Engineer: What is the target?

Analyst: A bacterial protein annotated as a methylated-DNA--[protein]-cysteine S-methyltransferase, a family known for repairing alkylated DNA.

Engineer: The target sequence is: MFNIGGCSFPGVSRELPVSENYRKIWEVVRRIPPGKVATYGQVARLAGLGGQARMAGYALHAAPEEIGIPWHRVINARGQISLPRENGQYDLQKTLLEAEGIVFRNETVDLQRYRWRPEQENN

The starting nanobody, numbered sequentially rather than by an antibody scheme, is: QVQLVESGGGLVQPRGSLRLSCAASGFRLAYSLVSWYRQAPGKEREMVSTIVPGVDKKNYSDSVKGRFTISRDNAKNTVYLHMNSLKPEDTAVYYCNAWSRRYNPWGQGTQVTVSS

Structure prediction before any mutation:
């Protein structure tokens, strides 16, 4: 869960060398194909950081806009967008996913249908 | 600093064509939803066209369908609006807007004037 309005991030520097853990997370996110989603826990596990779903969330929040990763393809384990509805961030993520063919039912994505399965990428 | 700059506006005769450009700096358009809006004097700003990143899904208002085409060049970090078959009612200031994860900037606008 990220809350920009109620919390500062002491000790986090966005312009200095990024931790190797954040880079690993960003490279996993870059691999998620259009029309698929991954959960924060899945991204962390694939980055070699199993059990650290919150780290994946922090890494996505800290990602510089200049690196251009498909941040919108990461959702929570309930199949839901975690971004707040204020400032349109929820709606933006939903719009991007719907444009890729993902269907929401009651604000939820069917993970059995849409979850990225990288172990099955040998087409 | 995050900025959008529109260009390509001008005076054109009816049935003419113009290409507008929206160039971004300080962030990348690769995963931004980019829209063109326009505002004529005394009227509300209205959406003209939208392009969704990745799959390049394009939407147009009914008033411009078939006449306007939106496109994106990620290498130049720029979105275009190709306007054909221009009519006097297309006269307006045209704005681009980008919705990115962190930013939602607007450009300053570029004037398009269609006259006889």

Where is the site?

Analyst: It spans the target's helical residues E65, E66, W71, R73, Q89, L92, T95, L96, A99 and E100, plus loop residues P34, G68, L83 and G88. Every structure and outcome here is computed, so gains and losses reflect a model's judgment of the interface, with no measurement behind them. Each candidate carries substitutions in the binder and is compared with the template, the best design so far.

Engineer: What does W99R do? That CDR3 tryptophan rests against target L92.

Analyst: It gives a predicted gain and becomes the template. Arginine keeps the L92 contact and adds a hydrogen bond to the target's G88 backbone. Its long stem probably suits the leucine while its polar tip reaches the loop.

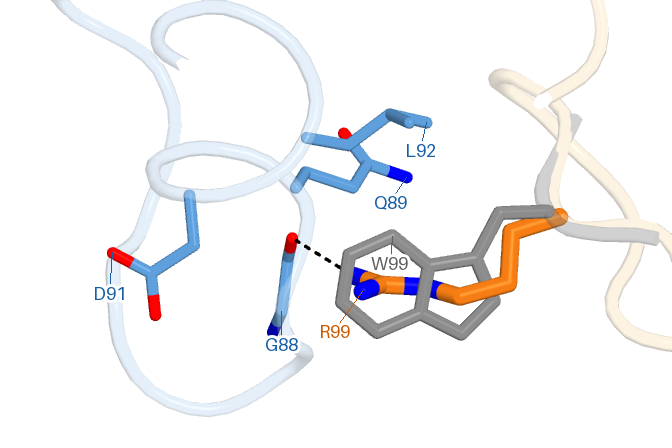
W99R beside target G88, Q89, D91 and L92, with the old side chain gray, the new one orange and target residues blue. Here and below, any dashes link polar atoms that lie close in one sampled model; some don't hold up in repeat predictions, and the text doesn't count them.

Engineer: And Y31W in CDR1? The tyrosine touches target G68, I69 and P70 and hydrogen-bonds to the G68 backbone.

Analyst: The prediction is essentially unchanged, so the template stays. Tryptophan retains the bond and trades target I69 for H72, apparently an even exchange.

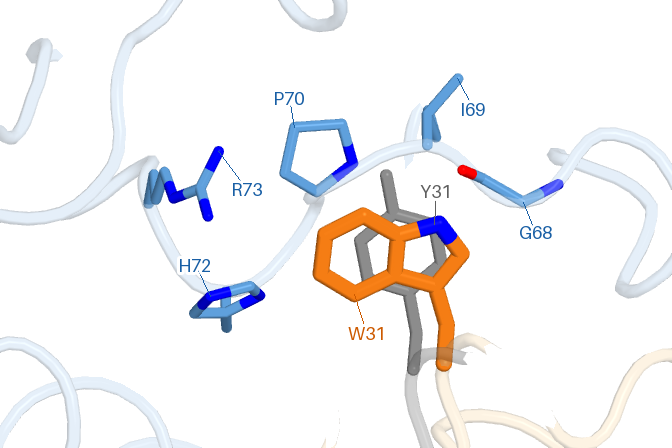
Y31W with target G68, I69, P70, H72 and R73.

Engineer: How about R28I/V55I? Binder R28 lies against target E66, and V55, in CDR2, against target A99.

Analyst: The modelled interface improves, and both substitutions carry forward. I28 still meets E66, while I55 extends to target P34 and E100 as well as A99. The larger hydrophobic side chain may fill that patch better, though neither substitution is isolated.

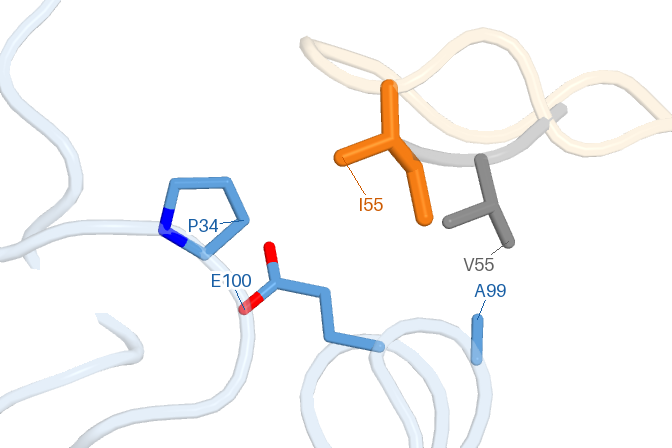
V55I with target P34, A99 and E100.

Engineer: What about I28H/S100H? I28 contacts target E66, and the CDR3 serine hydrogen-bonds to target E65.

Analyst: This pair is predicted to weaken binding. H100 keeps the E65 bond, and H28 bonds to the E66 backbone, but binder R101 loses its backbone hydrogen bond to target Q89. A ring at 100 may crowd CDR3, although H28 could also be responsible.

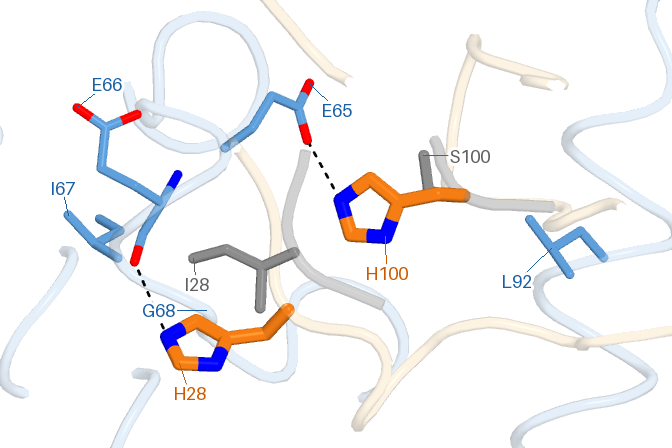
I28H/S100H with target E65, E66, I67, G68 and L92.

Engineer: Take R101D/R102F. R101 touches target L60 and W71 and hydrogen-bonds to L60 and Q89; R102 bonds to the target backbone at H61 and A63.

Analyst: The predicted loss is large. The model cannot place this binder reliably, so there are no new contacts to read. Swapping two positive charges for a negative one and a ring may be unfavorable near acidic target E65.

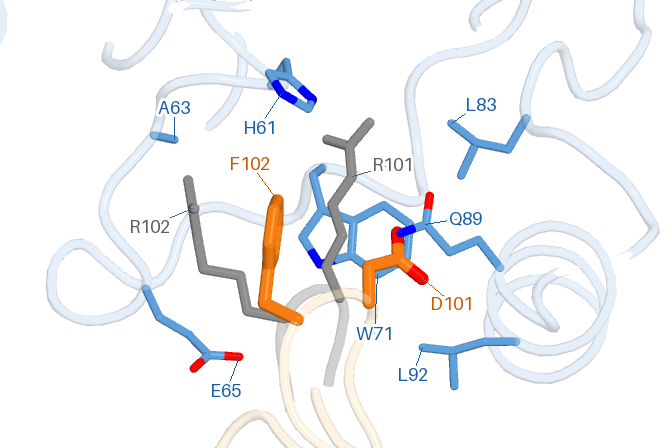
R101D/R102F laid onto the earlier design's pose, with target H61, A63, E65, W71, L83, Q89 and L92.

Engineer: What happens with R99N, replacing the arginine that reaches target G88 and L92?

Analyst: The modelled interface deteriorates. Asparagine keeps both contacts, while binder I55 loses target E100 and binder Y103 loses target E65. Arginine's length or charge may matter, but the local contacts do not show why.

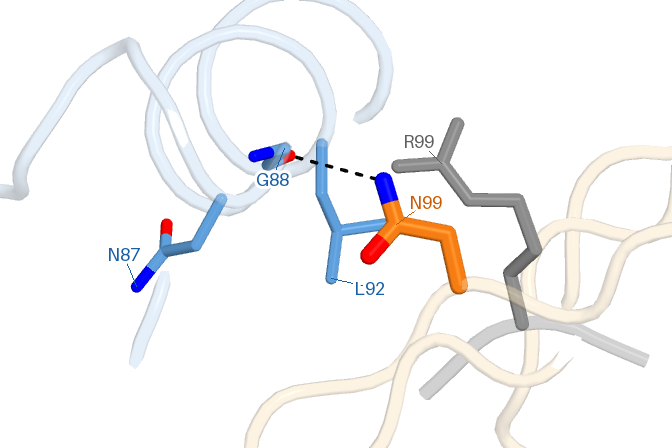
R99N with target N87, G88 and L92.

Engineer: And R101L/Y103S? R101 sits by target L60, W71 and Q89, and Y103 leans on target E65.

Analyst: Binding is predicted to weaken sharply. Yet L101 fits among target L60, H61, W71 and L83 and retains the backbone bond to Q89, while S103 hydrogen-bonds to E65. These contacts do not explain the loss, and this candidate alone cannot assign it to either substitution.

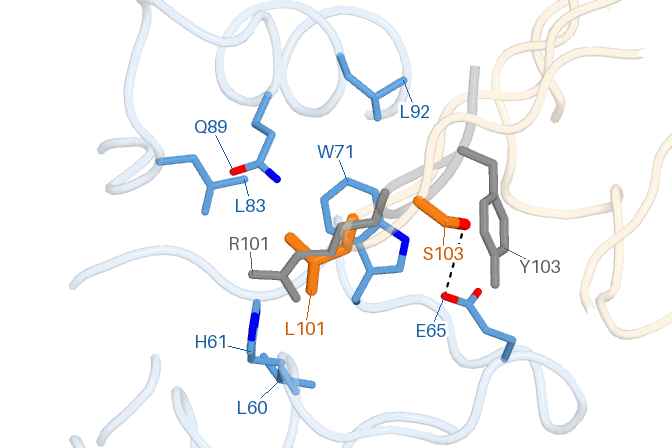
R101L/Y103S with target L60, H61, E65, W71, L83, Q89 and L92.

Engineer: Consider K57H/S100M. The CDR2 lysine touches target A99, and the serine bonds to target E65.

Analyst: That is a predicted loss. H57 has no consistent partner, and M100 touches E65 without a hydrogen bond. Histidine lacks lysine's reach and methionine lacks serine's hydroxyl, so either could contribute.

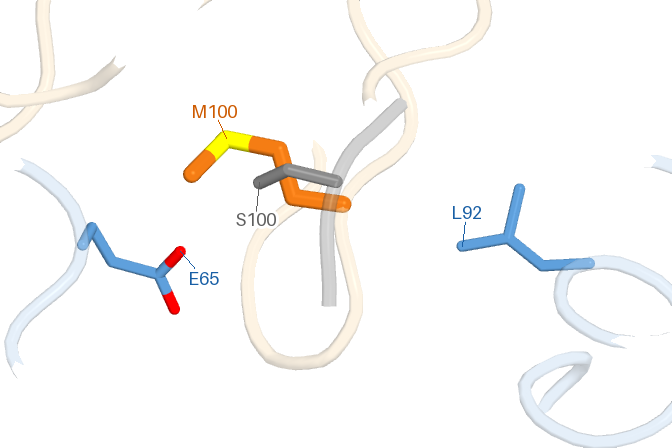
S100M with target E65 and L92.

Engineer: How does S100Y/Y103F fare? Both original residues contact target E65.

Analyst: The modelled interface deteriorates. Y100 touches target E65 and W71 and bonds to the I69 backbone, while F103 stays against E65. However, the binder repositions, and its R101 loses the bond to target Q89. Bulk at 100 may displace the loop, though the missing hydroxyl at 103 could matter too.

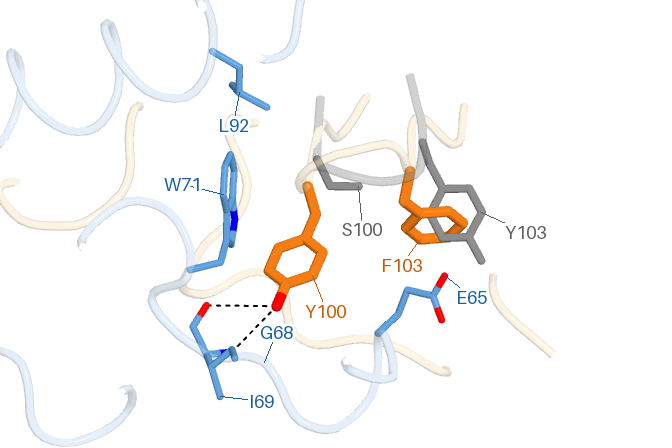
S100Y/Y103F with target E65, G68, I69, W71 and L92.

Engineer: What of L33F/R101Y? L33, in CDR1, meets target L92, and R101 meets target L60, W71 and Q89.

Analyst: A large predicted loss follows. F33 adds target T95, and Y101 bonds to target H61 while touching W71, L83 and Q89. But the binder moves, losing the bond from its R99 to target G88 and some CDR2 contacts. One or both rings may be too bulky.

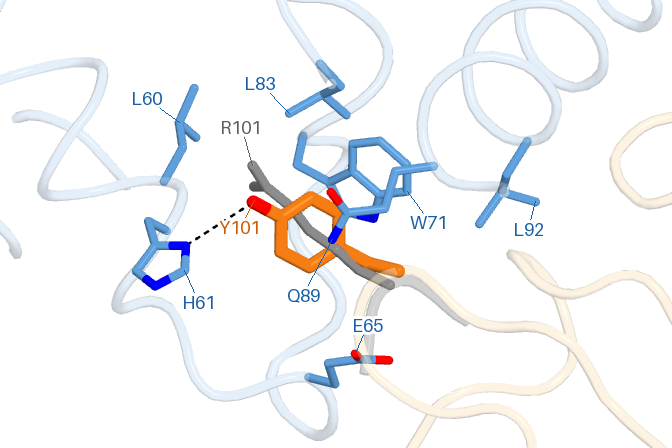
R101Y with target L60, H61, E65, W71, L83, Q89 and L92.

Engineer: And S100I alone, replacing the serine bonded to target E65?

Analyst: It is predicted to weaken binding. Isoleucine touches E65 but cannot bond to it, and the binder settles differently, with its I55 losing target E100 and its K57 losing target A99. Together with the other substitutions at 100, this suggests little room there.

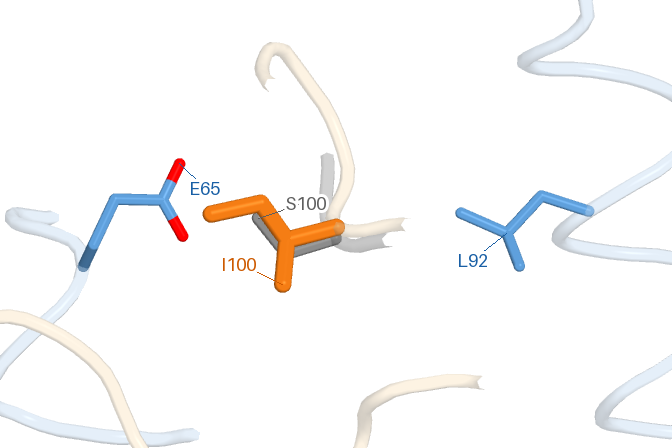
S100I with target E65 and L92.

Engineer: What about R101L/R102K? R101 engages target L60, W71 and Q89, and R102 the backbone of target H61 and A63.

Analyst: The modelled interface improves, making this the new template. L101 lies against W71 and Q89 and keeps the backbone bond to Q89, while K102 finds no lasting partner. Leucine plausibly suits the tryptophan's nonpolar surface, but credit belongs to the pair. The result also points to Y103S as the likely problem in R101L/Y103S.

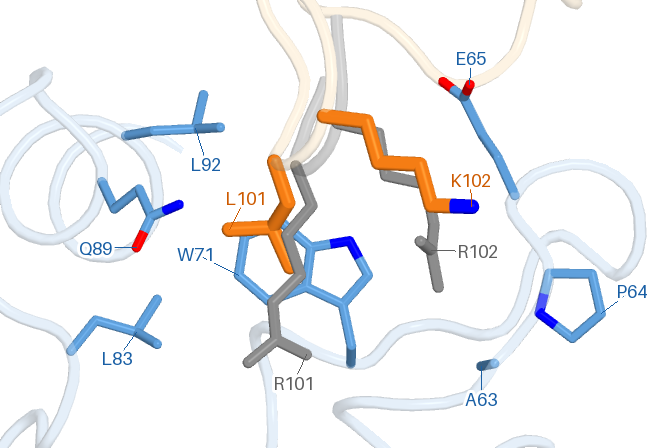
R101L/R102K with target A63, P64, E65, W71, L83, Q89 and L92.

Engineer: How does I28L/Y103S compare? I28 rests on target E66, and Y103 now only grazes target E65.

Analyst: The modelled interface deteriorates greatly. L28 merely brushes target E65 through G68, S103 brushes E65, and binder Y31 loses target E65 and E66. Looser CDR1 packing may contribute, but Y103S is common to this loss and an earlier large one.

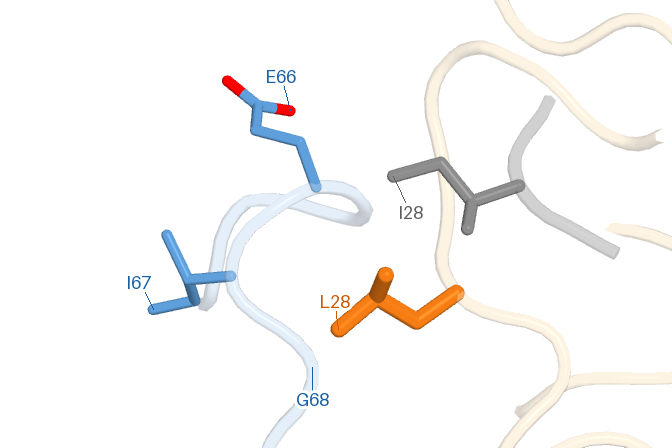
I28L with target E66, I67 and G68.

Engineer: What does S32Y do? That CDR1 serine has no regular contact with the target.

Analyst: It brings a predicted loss, even though tyrosine touches target E65 and hydrogen-bonds to it. The contacts leave that unexplained; an added bond need not improve an interface.

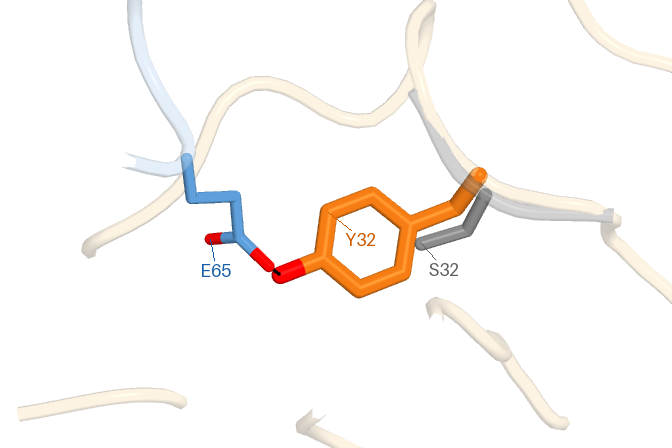
S32Y with target E65.

Engineer: And G54D, at a CDR2 glycine with no stable target partner?

Analyst: The prediction holds about level, and the template keeps glycine. Aspartate forms a salt bridge with target R73, but binder Y31 loses target E65 and E66. Those losses, or the cost of shedding water from the charges, may offset the bridge.

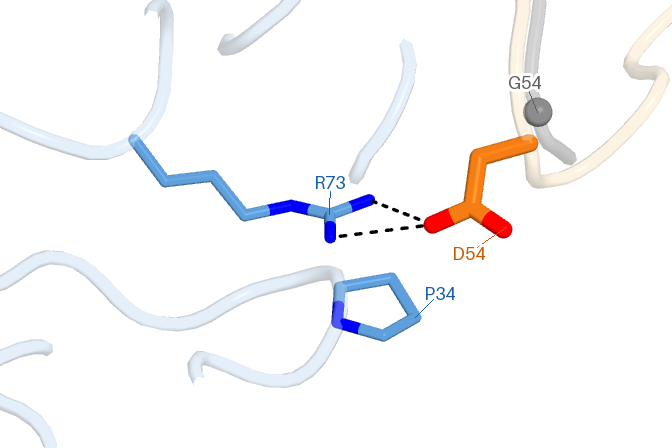
G54D with target P34 and R73.

Engineer: What about Y103S by itself, given the tyrosine's light contact with target E65?

Analyst: Alone, it produces a large predicted loss. Serine hydrogen-bonds to E65, but the binder changes position, and its Y31 leaves target E65 and E66. The tyrosine probably supports the shape of CDR3, a role its sparse target contact would not reveal.

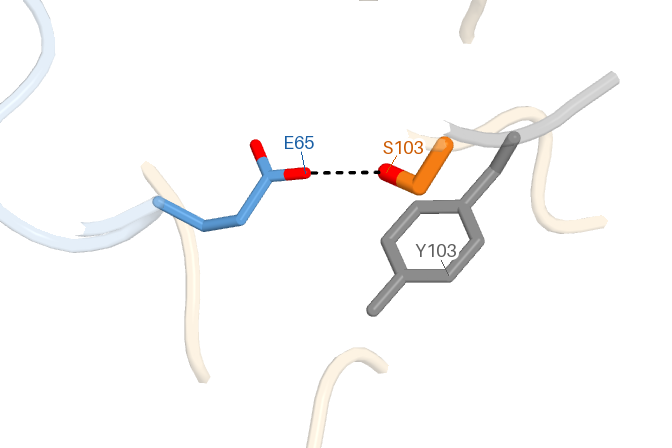
Y103S with target E65.

Engineer: And the combination S32Y/Y103S? S32 is largely clear of the target, and Y103 skims target E65.

Analyst: Predicted binding weakens greatly. Y32 bonds to E65 and S103 hardly reaches it, while binder R99 loses its bond to target G88. A tyrosine at 32 apparently cannot replace the one at 103.

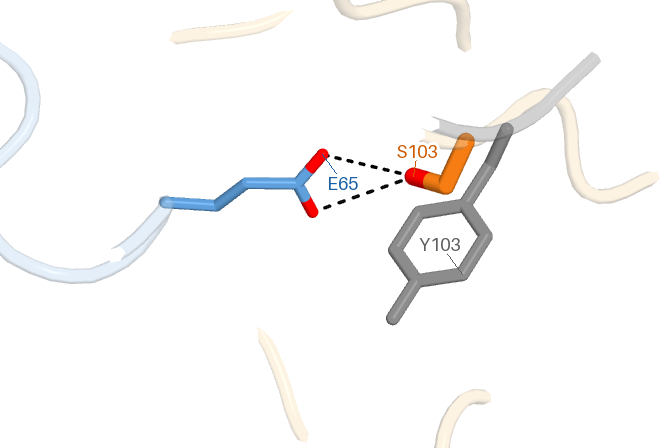
Y103S with target E65.

Engineer: How about S100G? In this template, the serine only brushes target E65 and L92.

Analyst: The result is a predicted loss. Glycine makes faint contact with target W71 and L92, while binder Y31 loses target E65 and E66, and binder I55 loses target P34. Glycine may make the loop too flexible, so smallness alone seems insufficient.

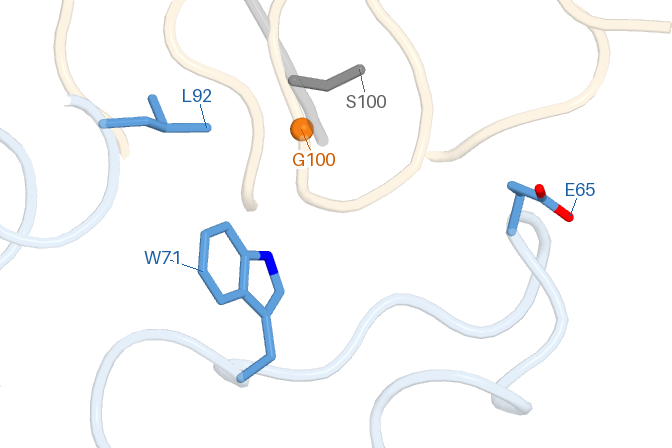
S100G with target E65, W71 and L92.

Engineer: What comes of V52T/G54D? V52 touches target A99, while G54 has no consistent contact.

Analyst: There is no clear predicted change, and neither substitution is kept. T52 touches target L96 as well as A99. D54 bridges to target R73 but also sits near negatively charged target E100, which may cancel the benefit.

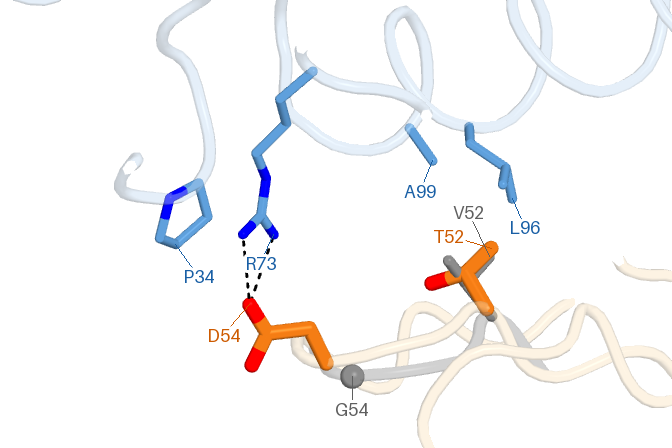
V52T/G54D with target P34, R73, L96 and A99.

Engineer: Which design is best overall?

Analyst: The one carrying R28I/V55I/W99R/R101L/R102K. It shows a large predicted gain over the start, with moderate confidence in the modelled interface. Its sequence is: QVQLVESGGGLVQPRGSLRLSCAASGFILAYSLVSWYRQAPGKEREMVSTIVPGIDKKNYSDSVKGRFTISRDNAKNTVYLHMNSLKPEDTAVYYCNARSLKYNPWGQGTQVTVSS

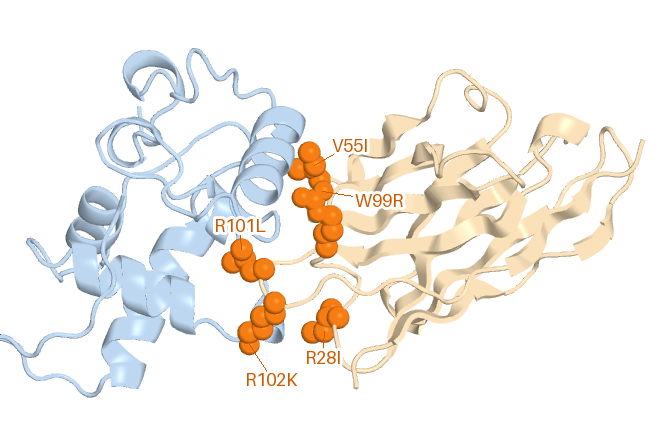
The final complex, with the target pale blue, the binder pale orange and side chains that differ from the start as orange spheres.

Engineer: So what does this target want from a binder?

Analyst: The predictions favor mostly nonpolar packing, supported by hydrogen bonds to backbone. In CDR3, they favor arginine at 99, spanning target L92 and G88, and leucine at 101, against target W71 and Q89, paired with lysine at 102. In CDR2, binder V52, P53, I55 and K57 cover target L96, A99, E100 and P34. In CDR1, binder I28 meets target E66, L33 meets target L92, and an aromatic residue at 31 lies by target G68.

They also favor keeping binder S100 and Y103, however little these touch the target. Avoid serine at 103, glycine or bulky residues at 100, asparagine at 99, tyrosine at 32, and the pairs R101D/R102F and L33F/R101Y. Extra hydrogen bonds to target E65 or a salt bridge to target R73 bring no predicted gain in these candidates.